A tyrosine in a lysine-rich loop was the most distinctive residue of this site on the putative amidase domain-containing protein from Suipraeoptans intestinalis. The binder was a 93-residue minibinder that met the site with two helices. All structures and binding outcomes here are predictions, with no experimental measurements behind them.

Target sequence: MAYFAYEYDCTNFASQIVHWAGMTPIRTQWQWNGTEQARRCWNVAHDFIEYWTLERGYNGGAYLTKADAKRHALPGDLIGYMDKKDYKIWHVTFVQSKSNGKIYVSQHTGDRYNEDWDGIDINNSTCIIVRF

Starting binder: NRRAKIEKLRRAGNRLKYLIRILFEFPNGGGGPGGSASIEAVIEMLEEHLEEYEEELEEYEASDDEDDEELAEVLEELIEEIEEILQELEDLQ

Predicted structure:
Amino acid sequence: MAYFAYEYDCTNFASQIVHWAGMTPIRTQWQWNGTEQARRCWNVAHDFIEYWTLERGYNGGAYLTKADAKRHALPGDLIGYMDKKDYKIWHVTFVQSKSNGKIYVSQHTGDRYNEDWDGIDINNSTCIIVRF
Amino acid sequence: NRRAKIEKLRRAGNRLKYLIRILFEFPNGGGGPGGSASIEAVIEMLEEHLEEYEEELEEYEASDDEDDEELAEVLEELIEEIEEILQELEDLQ
């Protein structure tokens, strides 16, 4: 039950970042109060990541290990976390900075601000990068 | 619950196709280890998942429960999709 609340909060935060970065909501595609599909793309991690990588083309690659994702992540990226068994993306974080080979992320639901990613458990997920 | 599990399995095939697409649509990350996942790494991952799904299928096929028969059918479809993807990936090597 808490899983859906967790997913919604993290994705709404990511959508707000993307909106403030300059992307325009589209009522039928990605908008907090748009059509059902648009609300899912705004609030549901899997739909959000698919939209920005596949539909909008901001694909930054998929990485099967945390170490590979860390090497390739850049500030401004979003990272979606895909379960390896059912391929569902269940969480999203924002890469706020990178220094000395480490990345620092911000997220809601388990709020973290510019926190060292090395210490964050991603449940051995495949990492999907959105790069604008 | 079982209906939720059936729905999850039916969606997994589409999600896997999504993953495969974004793996191959990302421009090559430039020659170092750790570009977007290699074809070999994806094959290894899928073979491991296939083994796990085949074990789960055996469990459902041994059951007398009618609802487990539907789970078996859905899982067989997912296994077939994985096998088709594996063949396509092996053909690319």

In the starting model, binder helix 1 laid Arg15 and Leu16 against that tyrosine, target Tyr87, while binder Tyr18 and Leu19 met target Met82. Binder Ile22, Leu23 and Phe26 followed the target's Asn59 to Ala62 stretch, and His49 on binder helix 2 hydrogen-bonded to the Tyr87 loop. Each mutant was made from the best design so far, called the parent, and compared with it.

The p.Tyr18Ala+p.Phe26Leu mutant was predicted to bind less tightly than the parent. Binder Tyr18 had rested on target Glu50, Leu54 and Met82 and hydrogen-bonded to Thr53, whereas alanine reached only Glu50. In the binder loop, Leu26 kept target Asn59 but lost Gly60 and Gly61. Removing either ring could have caused the drop.

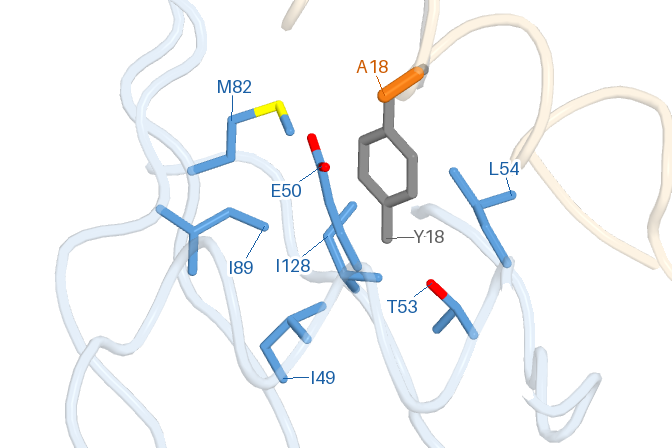
Position of p.Tyr18Ala, with the old side chain gray, the new one orange, and target residues including Glu50, Thr53, Leu54 and Met82 blue. Each close-up shows one of several predicted models, with close polar atoms joined by dashes; the text goes by what most predictions agree on, which may be fewer bonds.

Set against the parent, p.Gly29Phe+p.Gly35Ser+p.Ser38Asn was a stronger predicted binder, and it became the new parent. None of the new side chains held a steady target contact. The binder loop lost its backbone hydrogen bonds to target His72, and binder Ala37 left target Ala62 and Leu64, while binder Val42 picked up Leu64. These contacts did not readily explain the gain.

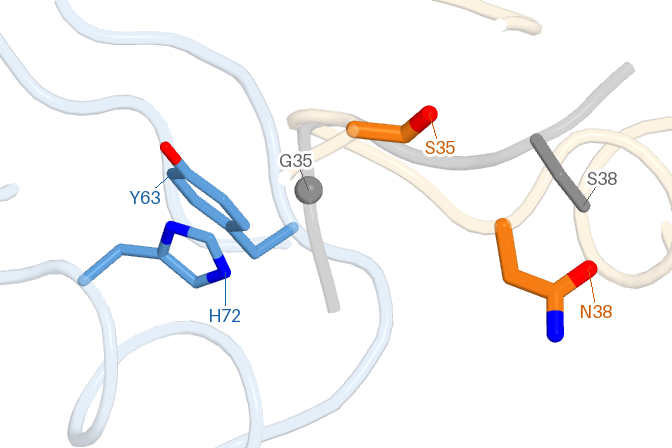
The p.Gly35Ser and p.Ser38Asn mutations with target Tyr63 and His72.

For p.Tyr18Phe, predicted affinity was far lower than the parent's. The ring still sat on target Glu50, Leu54 and Met82 and even added Ile49 and Ile89, but the hydrogen bond to Thr53 was gone. Since phenylalanine is tyrosine without the hydroxyl, this suggested that extra nonpolar contact could not replace that polar anchor.

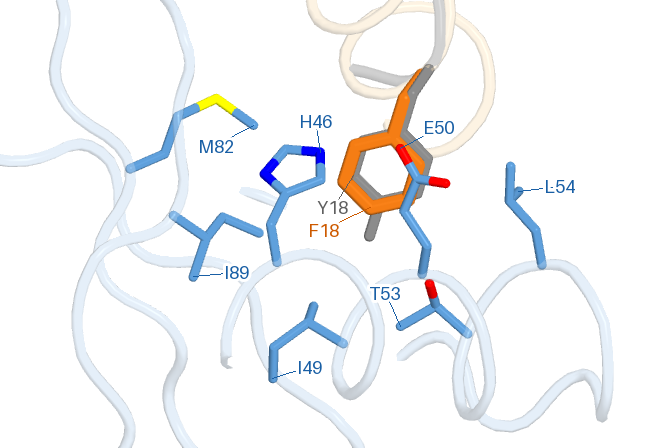
The p.Tyr18Phe mutation among target Ile49, Glu50, Thr53, Leu54, Met82 and Ile89.

The computed outcome for p.Leu16Ile+p.Ala37Glu+p.His49Leu was strongly negative for binding. In the parent, binder Leu16 and His49 had both leaned on target Tyr87, with His49 also hydrogen-bonding to it and to the target Lys84 backbone. Binder Ala37 had no steady partner. The mutant could not be placed reliably, so disruption at the Tyr87 loop remained only a plausible cause.

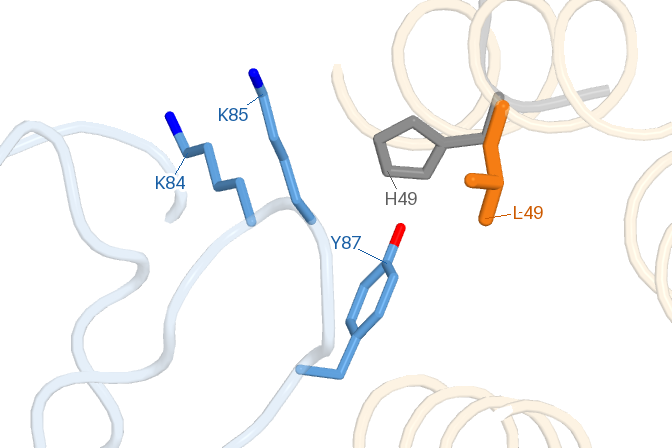
The p.His49Leu mutation beside target Lys84, Lys85 and Tyr87.

The modelled interface of p.Phe26Tyr+p.Ala37Gly was likely better than the parent's, and both mutations were carried forward. Binder Tyr26 covered target Asn59, Gly60 and Gly61 just as phenylalanine had, and binder position 37 still lacked a lasting contact. Glycines leave backbone exposed for a flat ring to lie on, but the unchanged contacts did not reveal which mutation helped.

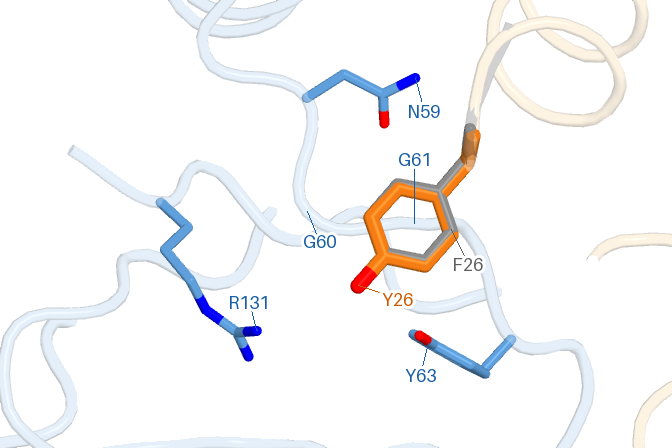
The p.Phe26Tyr mutation with target Asn59, Gly60, Gly61, Tyr63 and Arg131.

The short version for p.Leu19Ala: much worse predicted binding. Binder Leu19 had packed from helix 1 against target Met82, and with alanine no dependable complex emerged. A methyl group was probably too short to fill the space beside that nonpolar side chain.

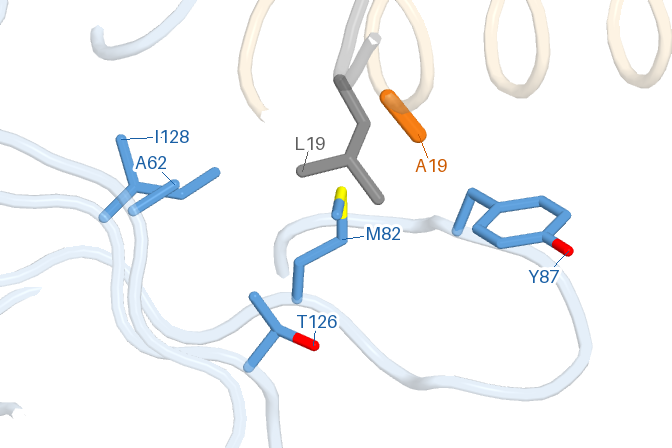
The p.Leu19Ala mutation with target Ala62, Met82, Tyr87, Thr126 and Ile128.

The p.Leu19Lys mutant was expected to bind far less tightly than the parent, and its placement was also uncertain. Lysine has the length that alanine lacks, but it would bring a charge to where leucine had met target Met82. Length alone was apparently not enough.

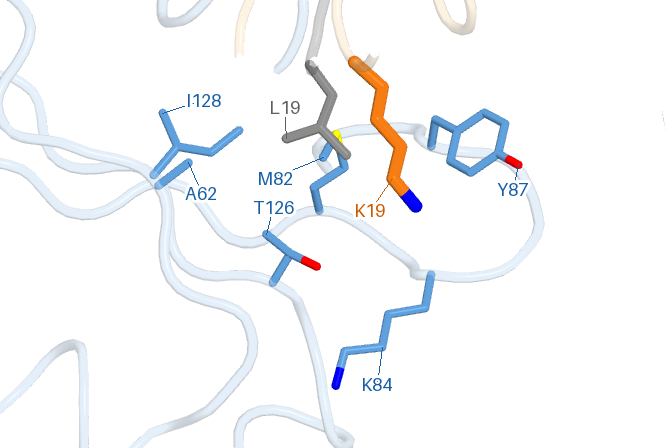
The p.Leu19Lys mutation near target Met82, Lys84, Tyr87 and Ile128.

Compared with the parent, p.Ala12Leu+p.Glu25Lys+p.His49Glu was modelled as a much weaker binder. Binder Leu12 made fuller contact with target Asp86 and Tyr87 than alanine had, while binder position 25 stayed marginal. Binder Glu49 kept its hold on Tyr87 but lost the hydrogen bond to the target Lys84 backbone. Unlike histidine, a charged glutamate side chain cannot donate a hydrogen bond, which may have mattered, although that mutation was not tested alone.

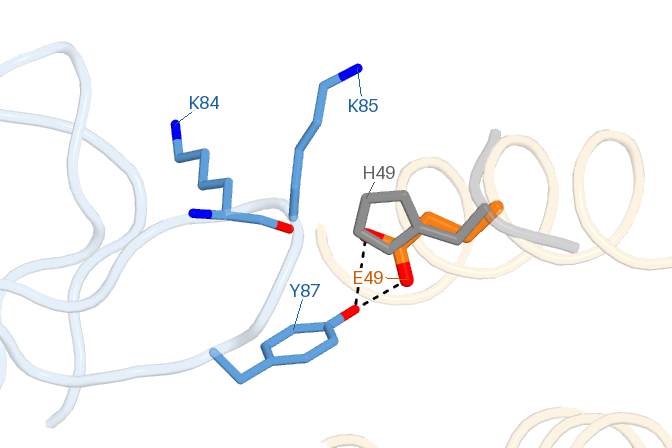
The p.His49Glu mutation beside target Lys84, Lys85 and Tyr87.

With p.Tyr18Phe+p.Tyr26Pro+p.Asn38Asp, computed affinity fell far below the parent's. Binder Phe18 lacked the bond to target Thr53, and binder Pro26 left the target's Asn59 to Gly61 stretch. Binder Asn38, which in this parent hydrogen-bonded to the backbone of target Ala62 and Leu64, became an aspartate near the like charge of target Asp68. The whole binder shifted, and any of these changes could have contributed.

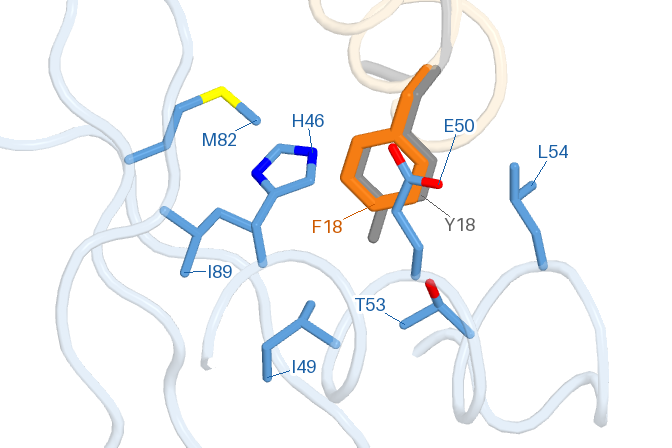
The p.Tyr18Phe mutation with target Glu50, Thr53, Leu54 and Met82.

Computed against the parent, p.Arg15Phe+p.Leu16Phe+p.Leu23Ala was sharply negative for binding. Binder Arg15 had lain along target His46, Tyr87 and Lys88 and hydrogen-bonded to the Asp86 backbone. In a shifted arrangement, its replacement met target Ala62, Leu64, Met82, Tyr87 and Thr126. Binder positions 16 and 23 disengaged and binder Leu19 lost Met82, so the new ring's contacts seemed to come at the expense of the original fit.

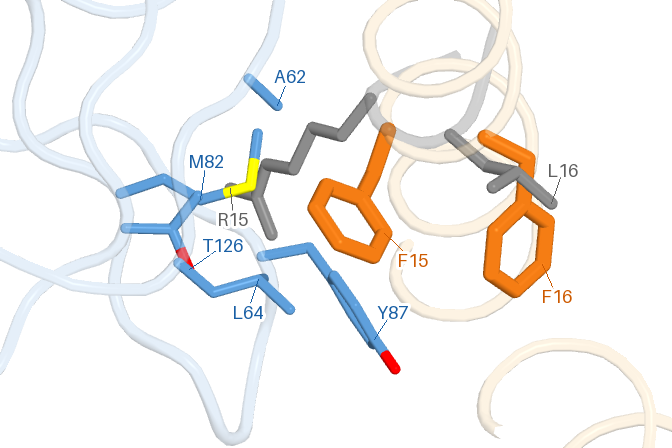
The p.Arg15Phe and p.Leu16Phe mutations, with the old binder laid onto the new pose, near target Ala62, Leu64, Met82, Tyr87 and Thr126.

The predicted interface of p.Leu19Ile was likely far worse than the parent's. Where leucine had sat against target Met82, its isomer gave no trustworthy binding geometry. Isoleucine is similarly hydrophobic but branches closer to the backbone, so together with alanine and lysine it pointed to a need for leucine's particular shape.

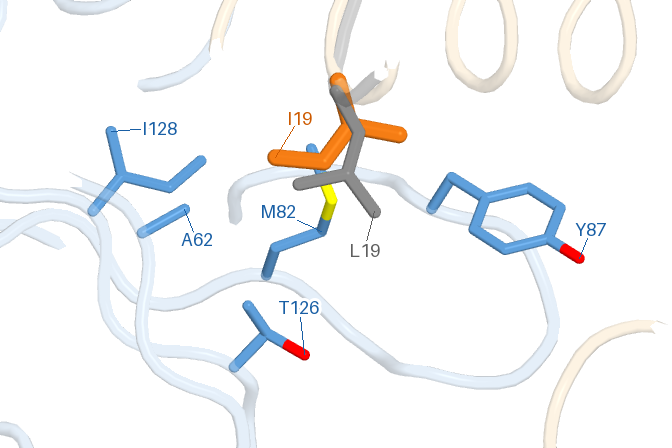
The p.Leu19Ile mutation with target Ala62, Met82, Tyr87, Thr126 and Ile128.

In short, p.Arg10Lys+p.Met45Glu+p.His49Leu gave much worse predicted binding. Binder position 10 stayed out of the interface. Binder Glu45 formed a salt bridge with target Lys84 but gave up methionine's contact with target Tyr87. Binder Leu49 still touched Tyr87, yet could not hydrogen-bond to it or to the Lys84 backbone. The new charge pair apparently did not cover those losses.

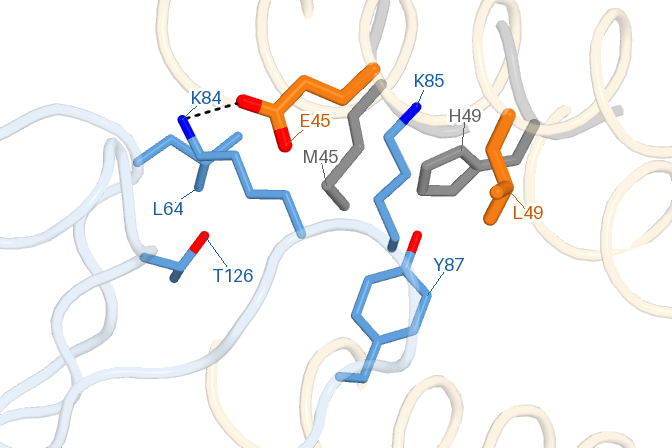
The p.Met45Glu and p.His49Leu mutations with target Leu64, Lys84, Lys85 and Tyr87.

The p.Tyr18Phe+p.Ile22Asn+p.His49Leu mutant was predicted to bind far more weakly than the parent, with no reliable structure to inspect. Binder Ile22 had nestled against target Ala62 and Ile128, nonpolar company that would suit asparagine poorly. The other mutations removed groups that bonded to target Thr53, Lys84 and Tyr87, so no single cause stood out.

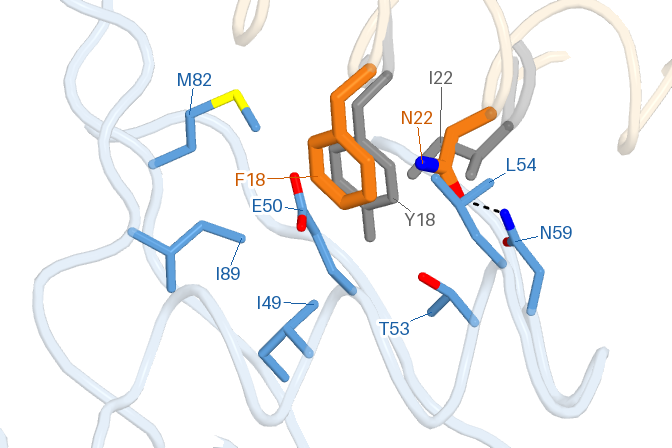
The p.Tyr18Phe and p.Ile22Asn mutations with target Glu50, Thr53, Leu54, Asn59 and Met82.

Set against the parent, p.Ile22Arg was a far weaker predicted binder. Arginine touched target Thr53, but isoleucine's contacts with target Ala62 and Ile128 disappeared, as did its backbone hydrogen bond to target Asn59. Binder Ala41 and Met45 also came off target Leu64, suggesting that a long, charged residue here unsettled helix 2 as well.

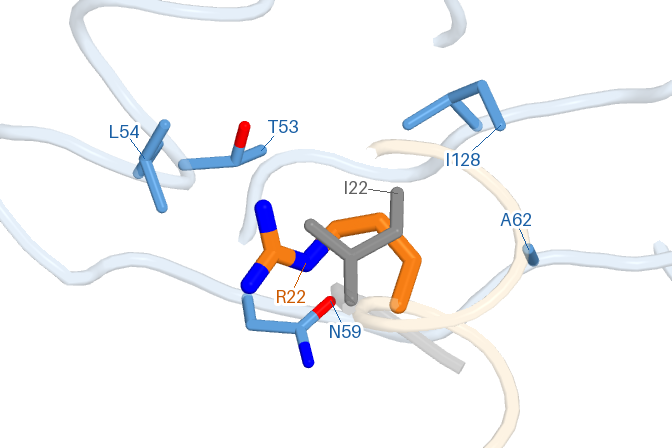
The p.Ile22Arg mutation among target Thr53, Leu54, Asn59, Ala62 and Ile128.

For p.Arg15Ala+p.Tyr18Phe, modelled affinity was much lower than the parent's. Binder Ala15 retained target Tyr87 but lost His46, Lys88 and the bond to the Asp86 backbone. Binder Phe18 again traded the hydrogen bond to target Thr53 for more nonpolar contact. Because p.Tyr18Phe had been very costly alone, the arginine's own worth remained unclear.

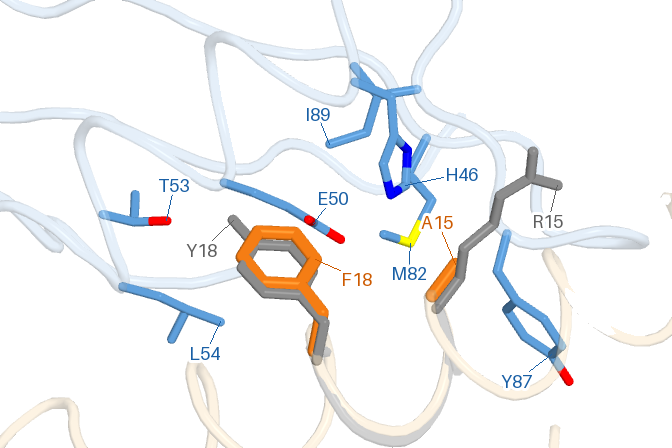
The p.Arg15Ala and p.Tyr18Phe mutations with target His46, Glu50, Thr53, Met82 and Tyr87.

The computed outcome for p.Leu19Ile+p.Tyr53Gln was strongly negative for binding. In the parent, binder Leu19 had rested against target Met82, while Tyr53 on binder helix 2 had only brushed target Lys85. The mutant's position was too uncertain for new contacts to be read. The same had happened with p.Leu19Ile alone, so that mutation was probably enough to explain the loss, and the glutamine's effect remained unknown.

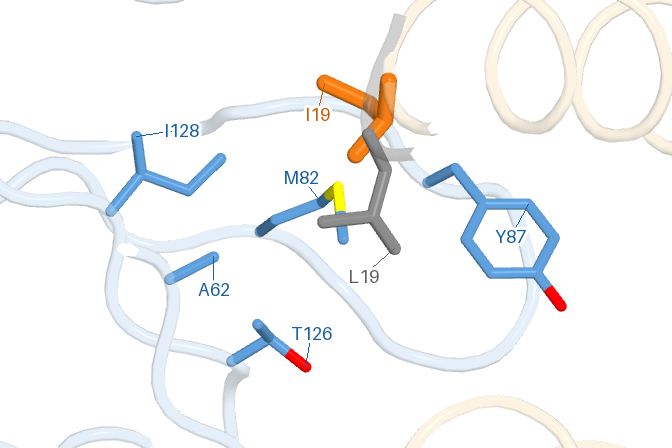
The p.Leu19Ile mutation among target Ala62, Met82, Tyr87, Thr126 and Ile128.

The modelled interface of p.His49Asn was likely better than the parent's, and this mutant became the new parent. Asparagine no longer packed against target Tyr87, but it preserved the hydrogen bonds to that residue and to the target Lys84 backbone. Binder Tyr53 gained a bond to the target Lys85 backbone, while binder Arg15 lost its bond to target Asp86. A compact amide can both donate and accept hydrogen bonds, which may explain why it suited this loop.

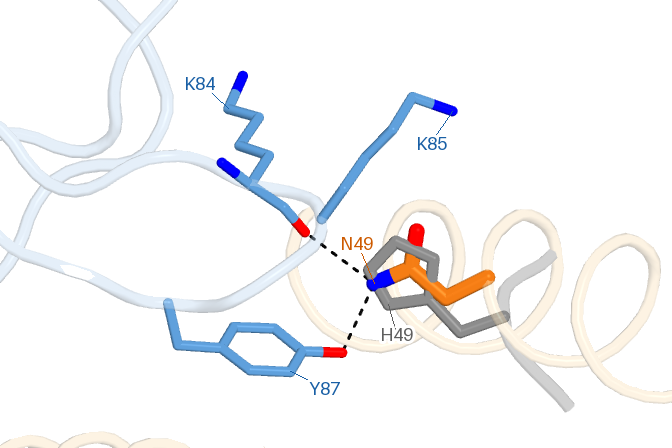
The p.His49Asn mutation beside target Lys84, Lys85 and Tyr87.

The short version for p.Leu16Ala+p.Ala41Arg+p.Leu46Lys: much worse predicted binding than the parent, with no convincing position for the binder. Binder Leu16 had rested on target Tyr87, binder Leu46 had grazed it, and binder Ala41 had sat against target Leu64. Lost nonpolar contact and added bulky charges were both plausible causes.

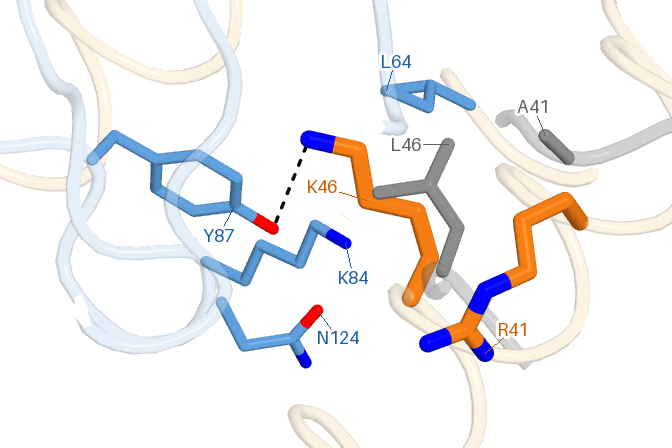
The p.Ala41Arg and p.Leu46Lys mutations with target Leu64, Lys84, Tyr87 and Asn124.

The best design overall carried p.Phe26Tyr+p.Gly29Phe+p.Gly35Ser+p.Ala37Gly+p.Ser38Asn+p.His49Asn. It was predicted to bind far better than the starting binder, with a confidently modelled interface.

Final binder: NRRAKIEKLRRAGNRLKYLIRILFEYPNFGGGPGSSGNIEAVIEMLEENLEEYEEELEEYEASDDEDDEELAEVLEELIEEIEEILQELEDLQ

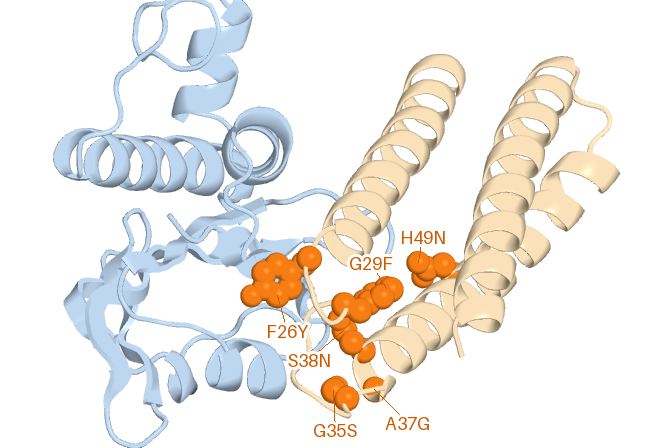
The whole final complex, with the target pale blue, the binder pale orange, and side chains that differ from the start as orange spheres.

On binder helix 1, the predictions favored a tyrosine at 18 to reach target Thr53, a leucine at 19 against target Met82, and a nonpolar isoleucine at 22 against target Ala62 and Ile128. The better designs also kept binder Arg15 and Leu16 on target Tyr87 and an aromatic ring at binder position 26 over the target's glycines, though the evidence there came from combined mutations. On helix 2, the predictions favored nonpolar residues facing target Leu64 and a compact hydrogen-bonding residue at 49, preferably asparagine, for target Tyr87 and the Lys84 backbone. They argued against charges at binder positions 19 and 22, against shortening Leu19, and against trusting a swap because it looks conservative, as p.Tyr18Phe and p.Leu19Ile did.